Tuning an antibody Fv against SdhE

The target was the FAD assembly factor SdhE from a Gammaproteobacteria bacterium.

Target sequence: MQISKIKWRCRKGLRELDILLTYFVETEYDNLSYKEKDLFLELIDFDSQELFNILLGKEICDQKFLNLIKVIKKVYKLKLNE

Starting Fv, with VH and VL each numbered sequentially: VH: EVQLEQSGAELMKPGASVKISCKATGYDITDSAIEWIKQRPGHSLEWIGEILALFGSAYYNEKVKGKVTFTADASSNTAYMQLSSLTSEDSAVYYCARRFQGESYWGQGTTLTVSS VL: DIELTQSPATLSVTPGDSVSLSCRASQSVSNYLHWYQQKSHESPRLLIKYASTLASGIPSRFSGSGSGTDFTLSINSVETEDFGVYFCQQRYSEPYTFGGGTKLDIK

The predicted pose of the binder on its target:
């Protein structure tokens, strides 16, 4: 799937969410394994508010997403420290 | 283990401002929201709002708009709540809390007494 | 704001009794209803998350049920350490409101 299409799907309409997901796609998506890419694409198809709550740890999500969520936030956190 | 350690009790005069701290250990405060909760003596718990330290974004209960300001310092792993223009109505125990995967972790509380 | 009404306000029981505490929401909160215990001079402690799931480290004598507007916390065979105040909280929409509490007293 093309990066431009994935970036379009990351536009969830919430500022913090859009920043986080778009940065991850631009910098790290291509480095993911095939399995991890499928998992990411499943994750970004969640409803915007539900995904926001899951990414920020406010609500529970399926255990299969936990490591990916940690990596998404870590990647952005490293950018902030540059 | 996750711990939230709050600053000590405060005795303040009406009209002053106070800043309460909430230091996290065992996790990075940029990983989840920090919430603030008020409990007046003999009253229930009141959700004041939350800060998303990763973004510096704060969300407040409308009832406390203009009274409360949340900040966070990622380098010291500490969140702060400032209350301004104190009145006797602000006398309460204030808690910070973290949620992660549906679990909830609370600080020990900070008692604020506003007295003339 | 979503109002949560807890009943009864106080419940007096003997250790070994089984009890149920009620929480009613002014509008549906789906399953975003959580239960906390607060003992004297302590911070609240999460007991039940998402209406019916036990929080980490909580004994199985606690259980929760309900969805939408009507929720119940049940304690099977109350122990002496269970006395205190129990609060429900909705996290369906901000502000995340709490109920007024139910005090569980020794008879």

Every structure here, and every gain, loss or tie, was computed rather than measured.

The first candidate changed VH Gln101 to His and VH Gly102 to Pro in CDR-H3, and was predicted to lose affinity relative to the starting design. Gln101 had rested against target Ile60 and Leu66 and hydrogen bonded to the backbone of Cys61, while Gly102 only grazed Ile60. The variant could not be placed reliably. A lost hydrogen bond or a loop stiffened by proline might have been responsible, and the starting design remained the incumbent.

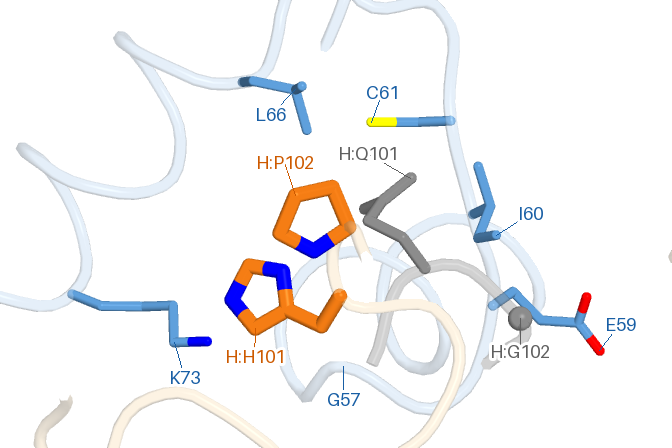
VH Gln101 to His and Gly102 to Pro near target Ile60, Cys61 and Leu66, with old side chains gray, new ones orange and target residues blue. Each close-up shows one of several predicted models, with close polar atoms joined by dashes; the description keeps to bonds found in a majority of the models.

Next came VL Tyr50 to Asp in CDR-L2, and its computed effect was unfavorable for binding. The tyrosine had lain against target Glu59 and Ile60, hydrogen bonding to the former and to the backbone of the latter. No dependable model emerged, but aspartate would probably have given up that packing and brought a negative charge toward Glu59.

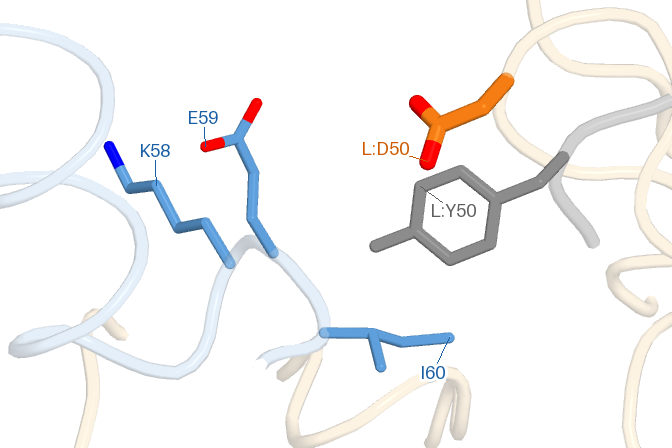
VL Tyr50 to Asp beside target Lys58, Glu59 and Ile60.

The form combining VL Tyr50 to Ala with VL Glu94 to Asp, in CDR-L3, was predicted to perform worse than the incumbent. Alanine removed the ring and hydroxyl that met target Glu59 and Ile60, and aspartate shortened the side chain that formed a salt bridge with target Lys58. The new contacts were uncertain, and either change could have mattered.

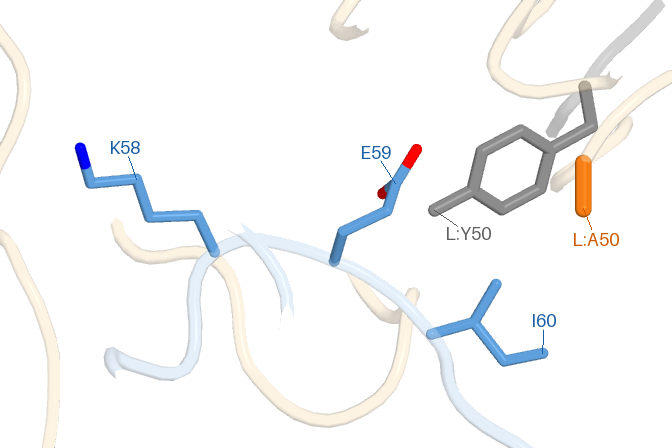
VL Tyr50 to Ala beside target Lys58, Glu59 and Ile60.

When introduced alone, VH Gln101 to Ser impaired predicted binding. The complex was too uncertain to inspect. Serine can hydrogen bond, but it was plausibly too short to reach the backbone of target Cys61 or to cover Ile60 and Leu66 as glutamine had.

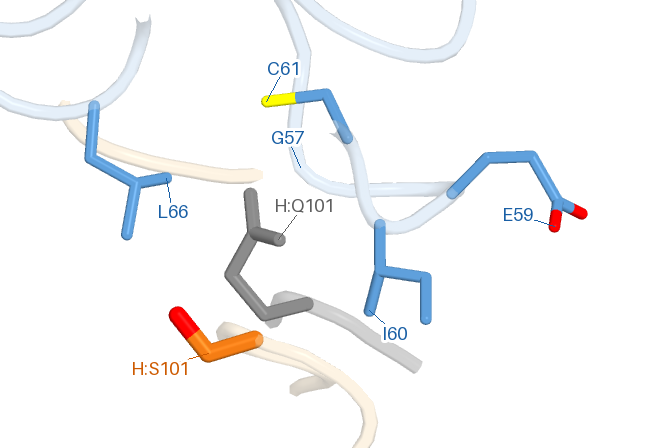
VH Gln101 to Ser near target Ile60, Cys61 and Leu66.

After VH Asp31 to Asn in CDR-H1 and VH Tyr59 to Phe in CDR-H2, the modelled interface was plausibly less stable. Asp31 had made a salt bridge with target Lys77 and a backbone hydrogen bond with Lys73, while Tyr59 hydrogen bonded to target Glu16. These substitutions roughly preserved shape but removed a charge and a hydroxyl. Their effects could not be separated, and the new arrangement was unresolved.

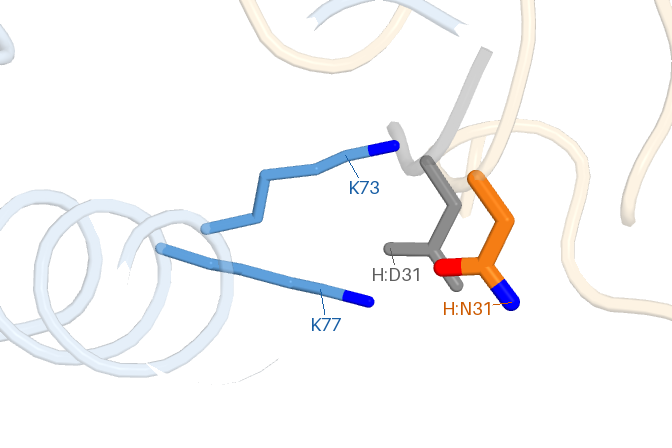
VH Asp31 to Asn with target Lys73 and Lys77.

The VH Leu52 to Lys variant, in CDR-H2, was predicted to lose affinity. Leucine had nestled against target Phe52 and Leu56, a hydrophobic patch on a helix. Lysine's position could not be established, but burying a charge against that patch would probably have been costly.

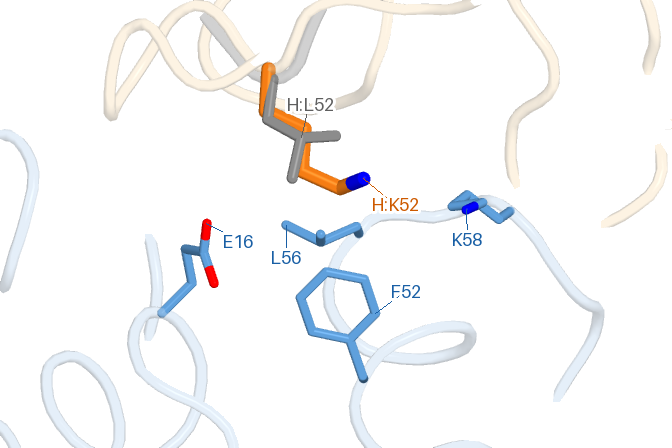
VH Leu52 to Lys, overlaid on the earlier design's pose, near target Phe52 and Leu56.

For VH Leu54 to Val, also in CDR-H2, the computed effect was unfavorable. Leucine had touched target Lys73, Tyr76 and Lys77, where an aromatic ring and the lysines' hydrocarbon stems offer nonpolar surface. Valine may have lacked the reach, though no trustworthy structure confirmed this. The starting design was still the incumbent.

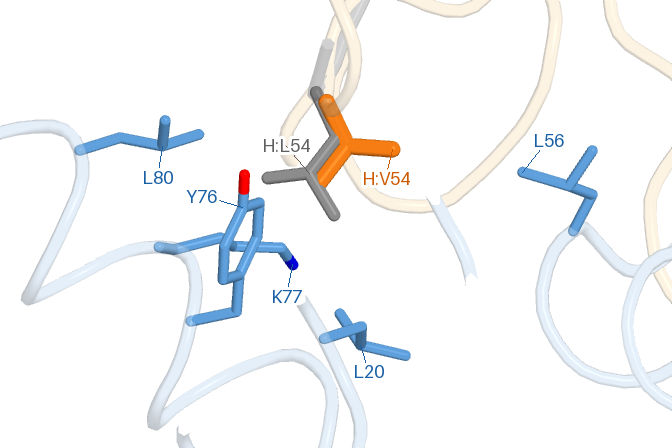
VH Leu54 to Val near target Tyr76, Lys77 and Leu80.

The form carrying VH Leu52 to Val and VL Tyr32 to Lys, in CDR-L1, was predicted to perform better than the incumbent. Valine kept the contact with target Leu56 and let go of Phe52, which VH Phe55 picked up. Lysine leaned on target Glu59 as tyrosine had, and added a salt bridge to it. That charge pairing was a plausible source of the gain, although neither substitution was tested alone. Hydrogen bonds from VH Tyr59 to target Glu16 and from VH Arg99 to the backbone of target Lys58 disappeared. Both substitutions were carried forward.

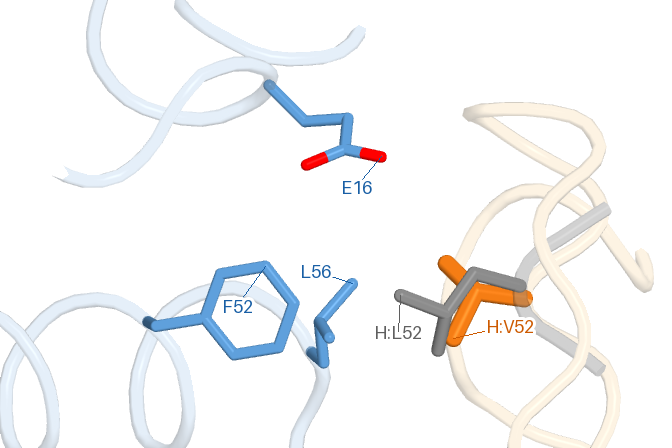
VH Leu52 to Val with target Glu16, Phe52 and Leu56.

After VH Ser57 to Ala in CDR-H2, the modelled interface was plausibly as stable as before. Serine's hydrogen bond to target Glu16 gave way to a glancing contact, suggesting that the bond contributed little, perhaps because water could serve equally well. The incumbent kept its serine.

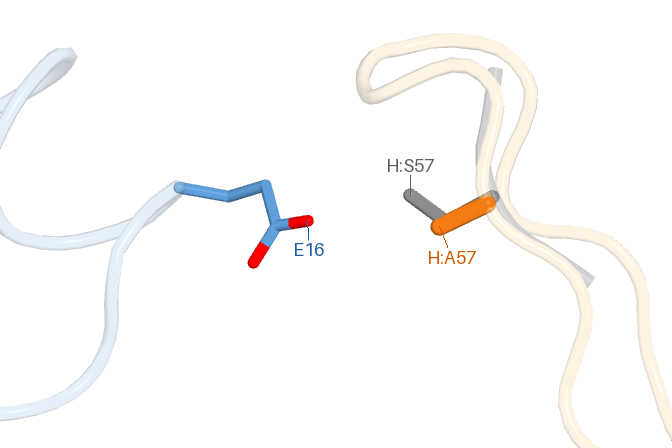
VH Ser57 to Ala beside target Glu16.

The variant with VH Glu50 to Leu and VH Phe55 to Leu, both in CDR-H2, was predicted to lose a great deal of affinity. VH Glu50 had formed a salt bridge with target Lys58, and Phe55 had sat among target Glu16, Leu20, Phe52 and Tyr76. The variant had no convincing binding geometry. Removing the charge, shrinking the aromatic side chain or both could have explained the drop.

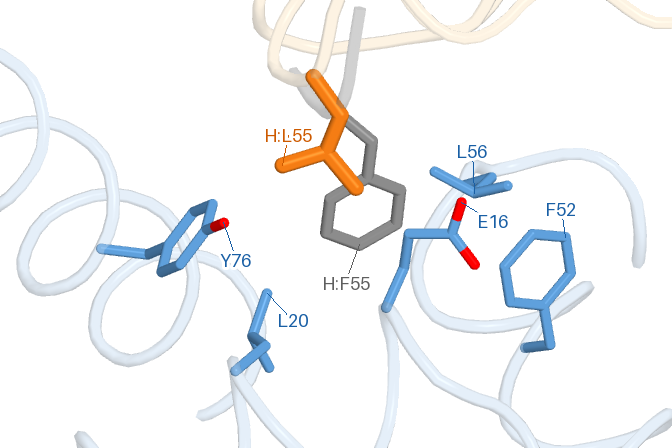
VH Phe55 to Leu, overlaid on the earlier design's pose, among target Glu16, Leu20, Phe52 and Tyr76.

VH Ala33 to Lys in CDR-H1 came with VH Leu54 to Tyr, and the computed effect was strongly unfavorable. Ala33 had just brushed target Leu56, while Leu54 lay along Lys73, Tyr76 and Lys77. The larger replacements may have crowded the interface, and the new lysine may have repelled target Lys58, but the model was too uncertain to tell.

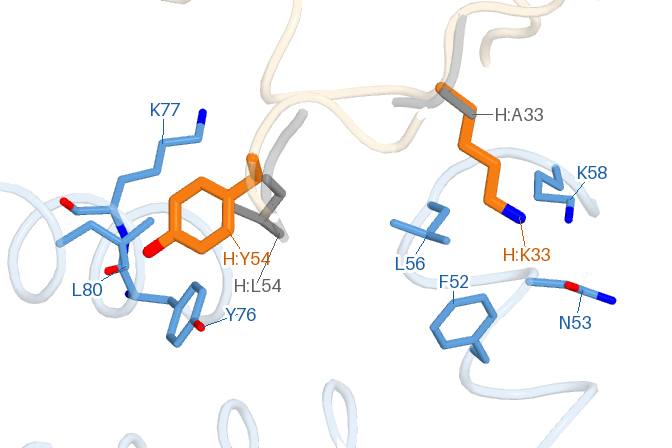
VH Leu54 to Tyr and Ala33 to Lys, overlaid on the earlier design's pose, near target Leu56, Lys58, Tyr76 and Lys77.

Against the target, the VH Phe100 to Asp form, altered in CDR-H3, was predicted to perform far better than the incumbent. Old and new side chains alike only skimmed target Gly57, so direct contacts did not explain the gain. Elsewhere, VH Ala33 gained a backbone-to-backbone hydrogen bond with target Leu56 and a contact with Lys58. Replacing a bulky ring may have let the loops settle closer, and a negative charge may have suited the neighborhood of Lys58. Asp100 joined the incumbent.

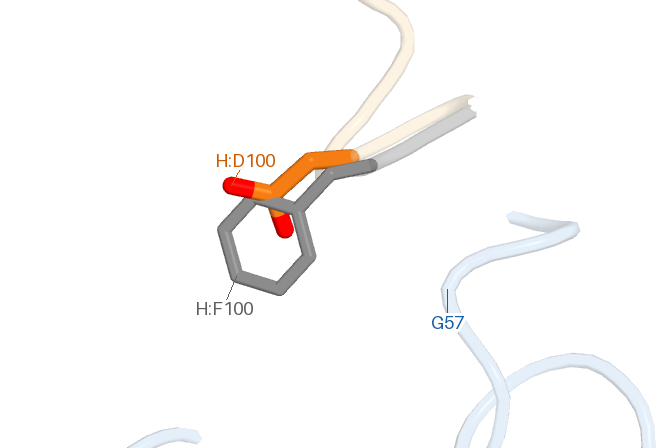
VH Phe100 to Asp beside target Gly57.

When introduced together, VH Phe55 to Leu and VL Arg91 to Ile, in CDR-L3, severely impaired predicted binding. Leucine retained the contacts with target Glu16, Leu20, Phe52 and Tyr76 but missed Leu56, which the ring reached in this incumbent. VL position 91 traded a faint contact with target Glu59 for one with Lys58. Although VH Ser57 gained packing against target Glu16, VH Thr30 and Asp31 lost their bonds to target Lys77, and VH Ala33 lost its packing against Lys58. Neither substitution could be blamed individually for this wider loosening.

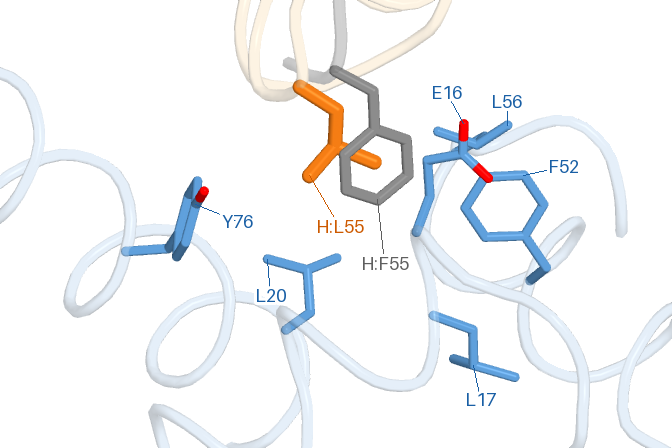
VH Phe55 to Leu among target Glu16, Leu20, Phe52, Leu56 and Tyr76.

With VH Phe55 to His alone, the modelled interface was plausibly far less stable. Histidine kept a flat ring, but a smaller and more polar one, and its contacts could not be assigned. The likeliest reading was that the surface formed by target Leu20, Phe52, Leu56 and Tyr76 preferred a large hydrophobic partner.

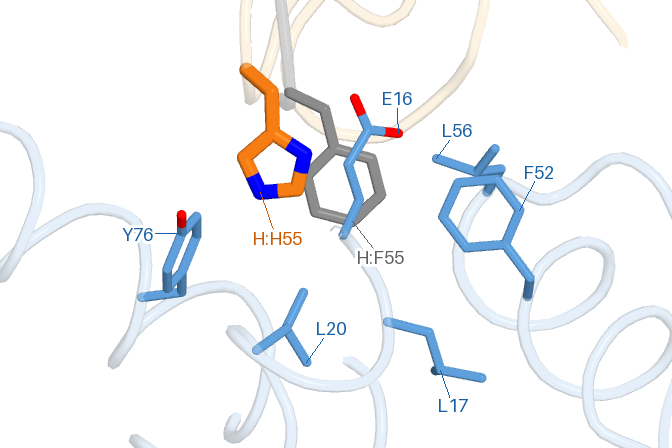
VH Phe55 to His among target Leu20, Phe52, Leu56 and Tyr76.

The variant pairing VH Asp100 to Gly with VL Tyr50 to His was predicted to lose affinity sharply. It gave up the recently adopted aspartate near target Gly57, along with the tyrosine that hydrogen bonded to target Glu59 and the Ile60 backbone. Glycine may have loosened the loop and histidine may have fallen short of those partners, but no reliable complex was available to check either idea.

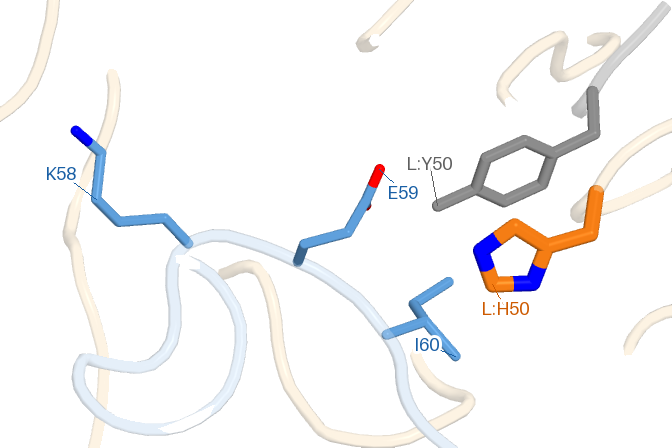
VL Tyr50 to His beside target Lys58, Glu59 and Ile60.

For VH Leu54 to Trp with VH Gln101 to Met, the computed effect was strongly unfavorable. Tryptophan kept target Lys73 and Tyr76, reached Leu20 and Leu56, and left Lys77. Methionine only grazed target Gly57 and Ile60, whereas glutamine had rested on Ile60 and Leu66. VH Ala33 also lost its packing against target Lys58. Whichever substitution was responsible, the large ring's new hydrophobic contacts did not rescue the pair.

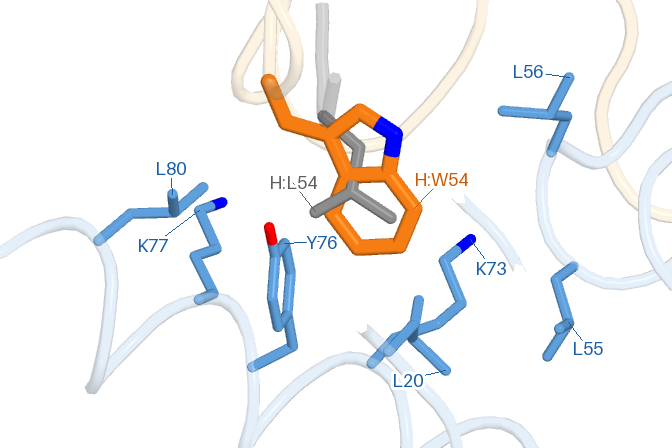
VH Leu54 to Trp near target Leu20, Leu56, Lys73, Tyr76 and Lys77.

The form with VH Ser32 to Gly, in CDR-H1, and VH Tyr59 to Arg was predicted to perform better than the incumbent. The local contacts did not explain why: glycine, like serine, hardly met target Leu56, and arginine exchanged tyrosine's packing against target Phe52 for a place near the like-charged Lys58. VH Gln101 gained a backbone-to-backbone hydrogen bond with target Gly57, while VH Ala33 lost its links to target Leu56 and Lys58, and VH Leu54 left target Lys73. The loops may have found a better overall seating. Both substitutions were kept.

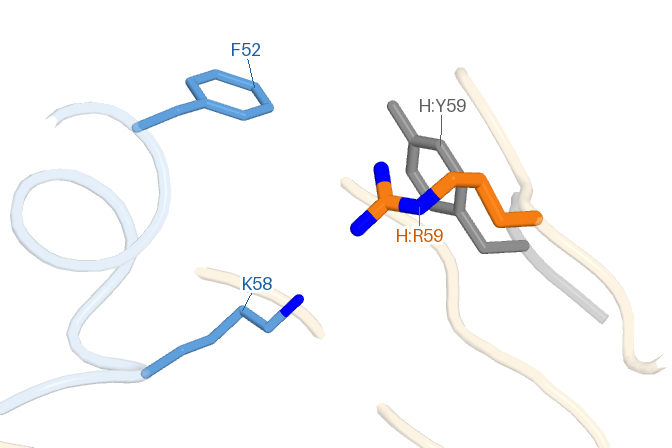
VH Tyr59 to Arg with target Phe52 and Lys58.

When introduced into this binder, VL Tyr50 to Leu impaired predicted binding. Leucine scarcely reached target Ile60 and could not replace the hydrogen bonds to Glu59 and the Ile60 backbone. VL Lys49 gained a contact with Ile60, but VL Lys32 lost its packing against target Glu59 and a salt bridge with target Glu50, and VH Glu50 lost its packing against target Lys58. Hydrophobic bulk alone seemed a poor substitute for tyrosine, and the incumbent stood.

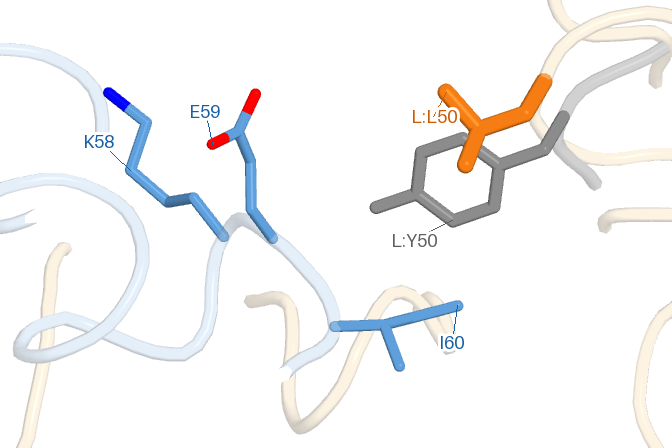
VL Tyr50 to Leu beside target Lys58, Glu59 and Ile60.

The best design overall carried VH Ser32 to Gly, Leu52 to Val, Tyr59 to Arg and Phe100 to Asp, together with VL Tyr32 to Lys. It was predicted to bind far better than the starting design, and its interface was modelled with confidence.

Final Fv: VH: EVQLEQSGAELMKPGASVKISCKATGYDITDGAIEWIKQRPGHSLEWIGEIVALFGSARYNEKVKGKVTFTADASSNTAYMQLSSLTSEDSAVYYCARRDQGESYWGQGTTLTVSS VL: DIELTQSPATLSVTPGDSVSLSCRASQSVSNKLHWYQQKSHESPRLLIKYASTLASGIPSRFSGSGSGTDFTLSINSVETEDFGVYFCQQRYSEPYTFGGGTKLDIK

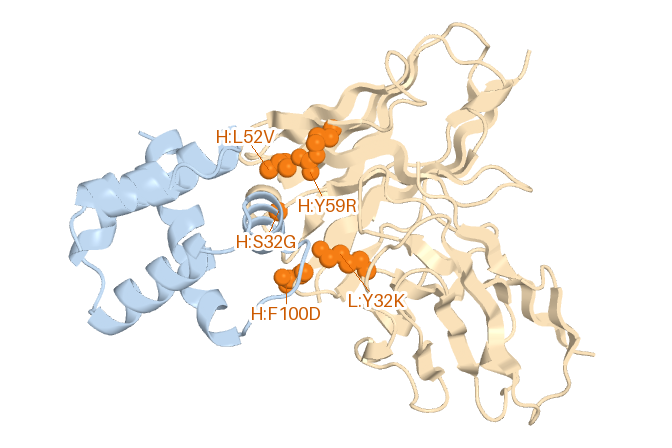
The whole final complex, with the target pale blue, the binder pale orange and side chains that differ from the start as orange spheres.

Taken together, the predictions favored a binder that surrounded a hydrophobic center with complementary charges. Target Lys77 was met by VH Asp28, Thr30 and Asp31, and target Lys58 by VH Glu50, VL Glu94 and VL Tyr96. A positive side chain at VL position 32 paired with target Glu50 and Glu59. At the center, the preferred residues were phenylalanine at VH 55 against target Leu20 and Tyr76, leucine at VH 54 against Tyr76 and Lys77, and a compact nonpolar residue at VH 52 against Leu56. The target loop from Gly57 to Cys61 was best served by side chains that could both pack and hydrogen bond to its backbone, namely VL Tyr50 and VH Gln101. Aspartate was strongly preferred to phenylalanine at VH 100 despite little direct contact, whereas the hydroxyl of VH Ser57 appeared dispensable.

The predictions argued against lysine at VH 52, a polar ring at VH 55, shorter side chains at VH 54 or 101, and replacing VL Tyr50. Large aromatics at VH 54 and changes to the acids facing the target's lysines also fared poorly, though these were tried only alongside other substitutions, so the case against them was less certain.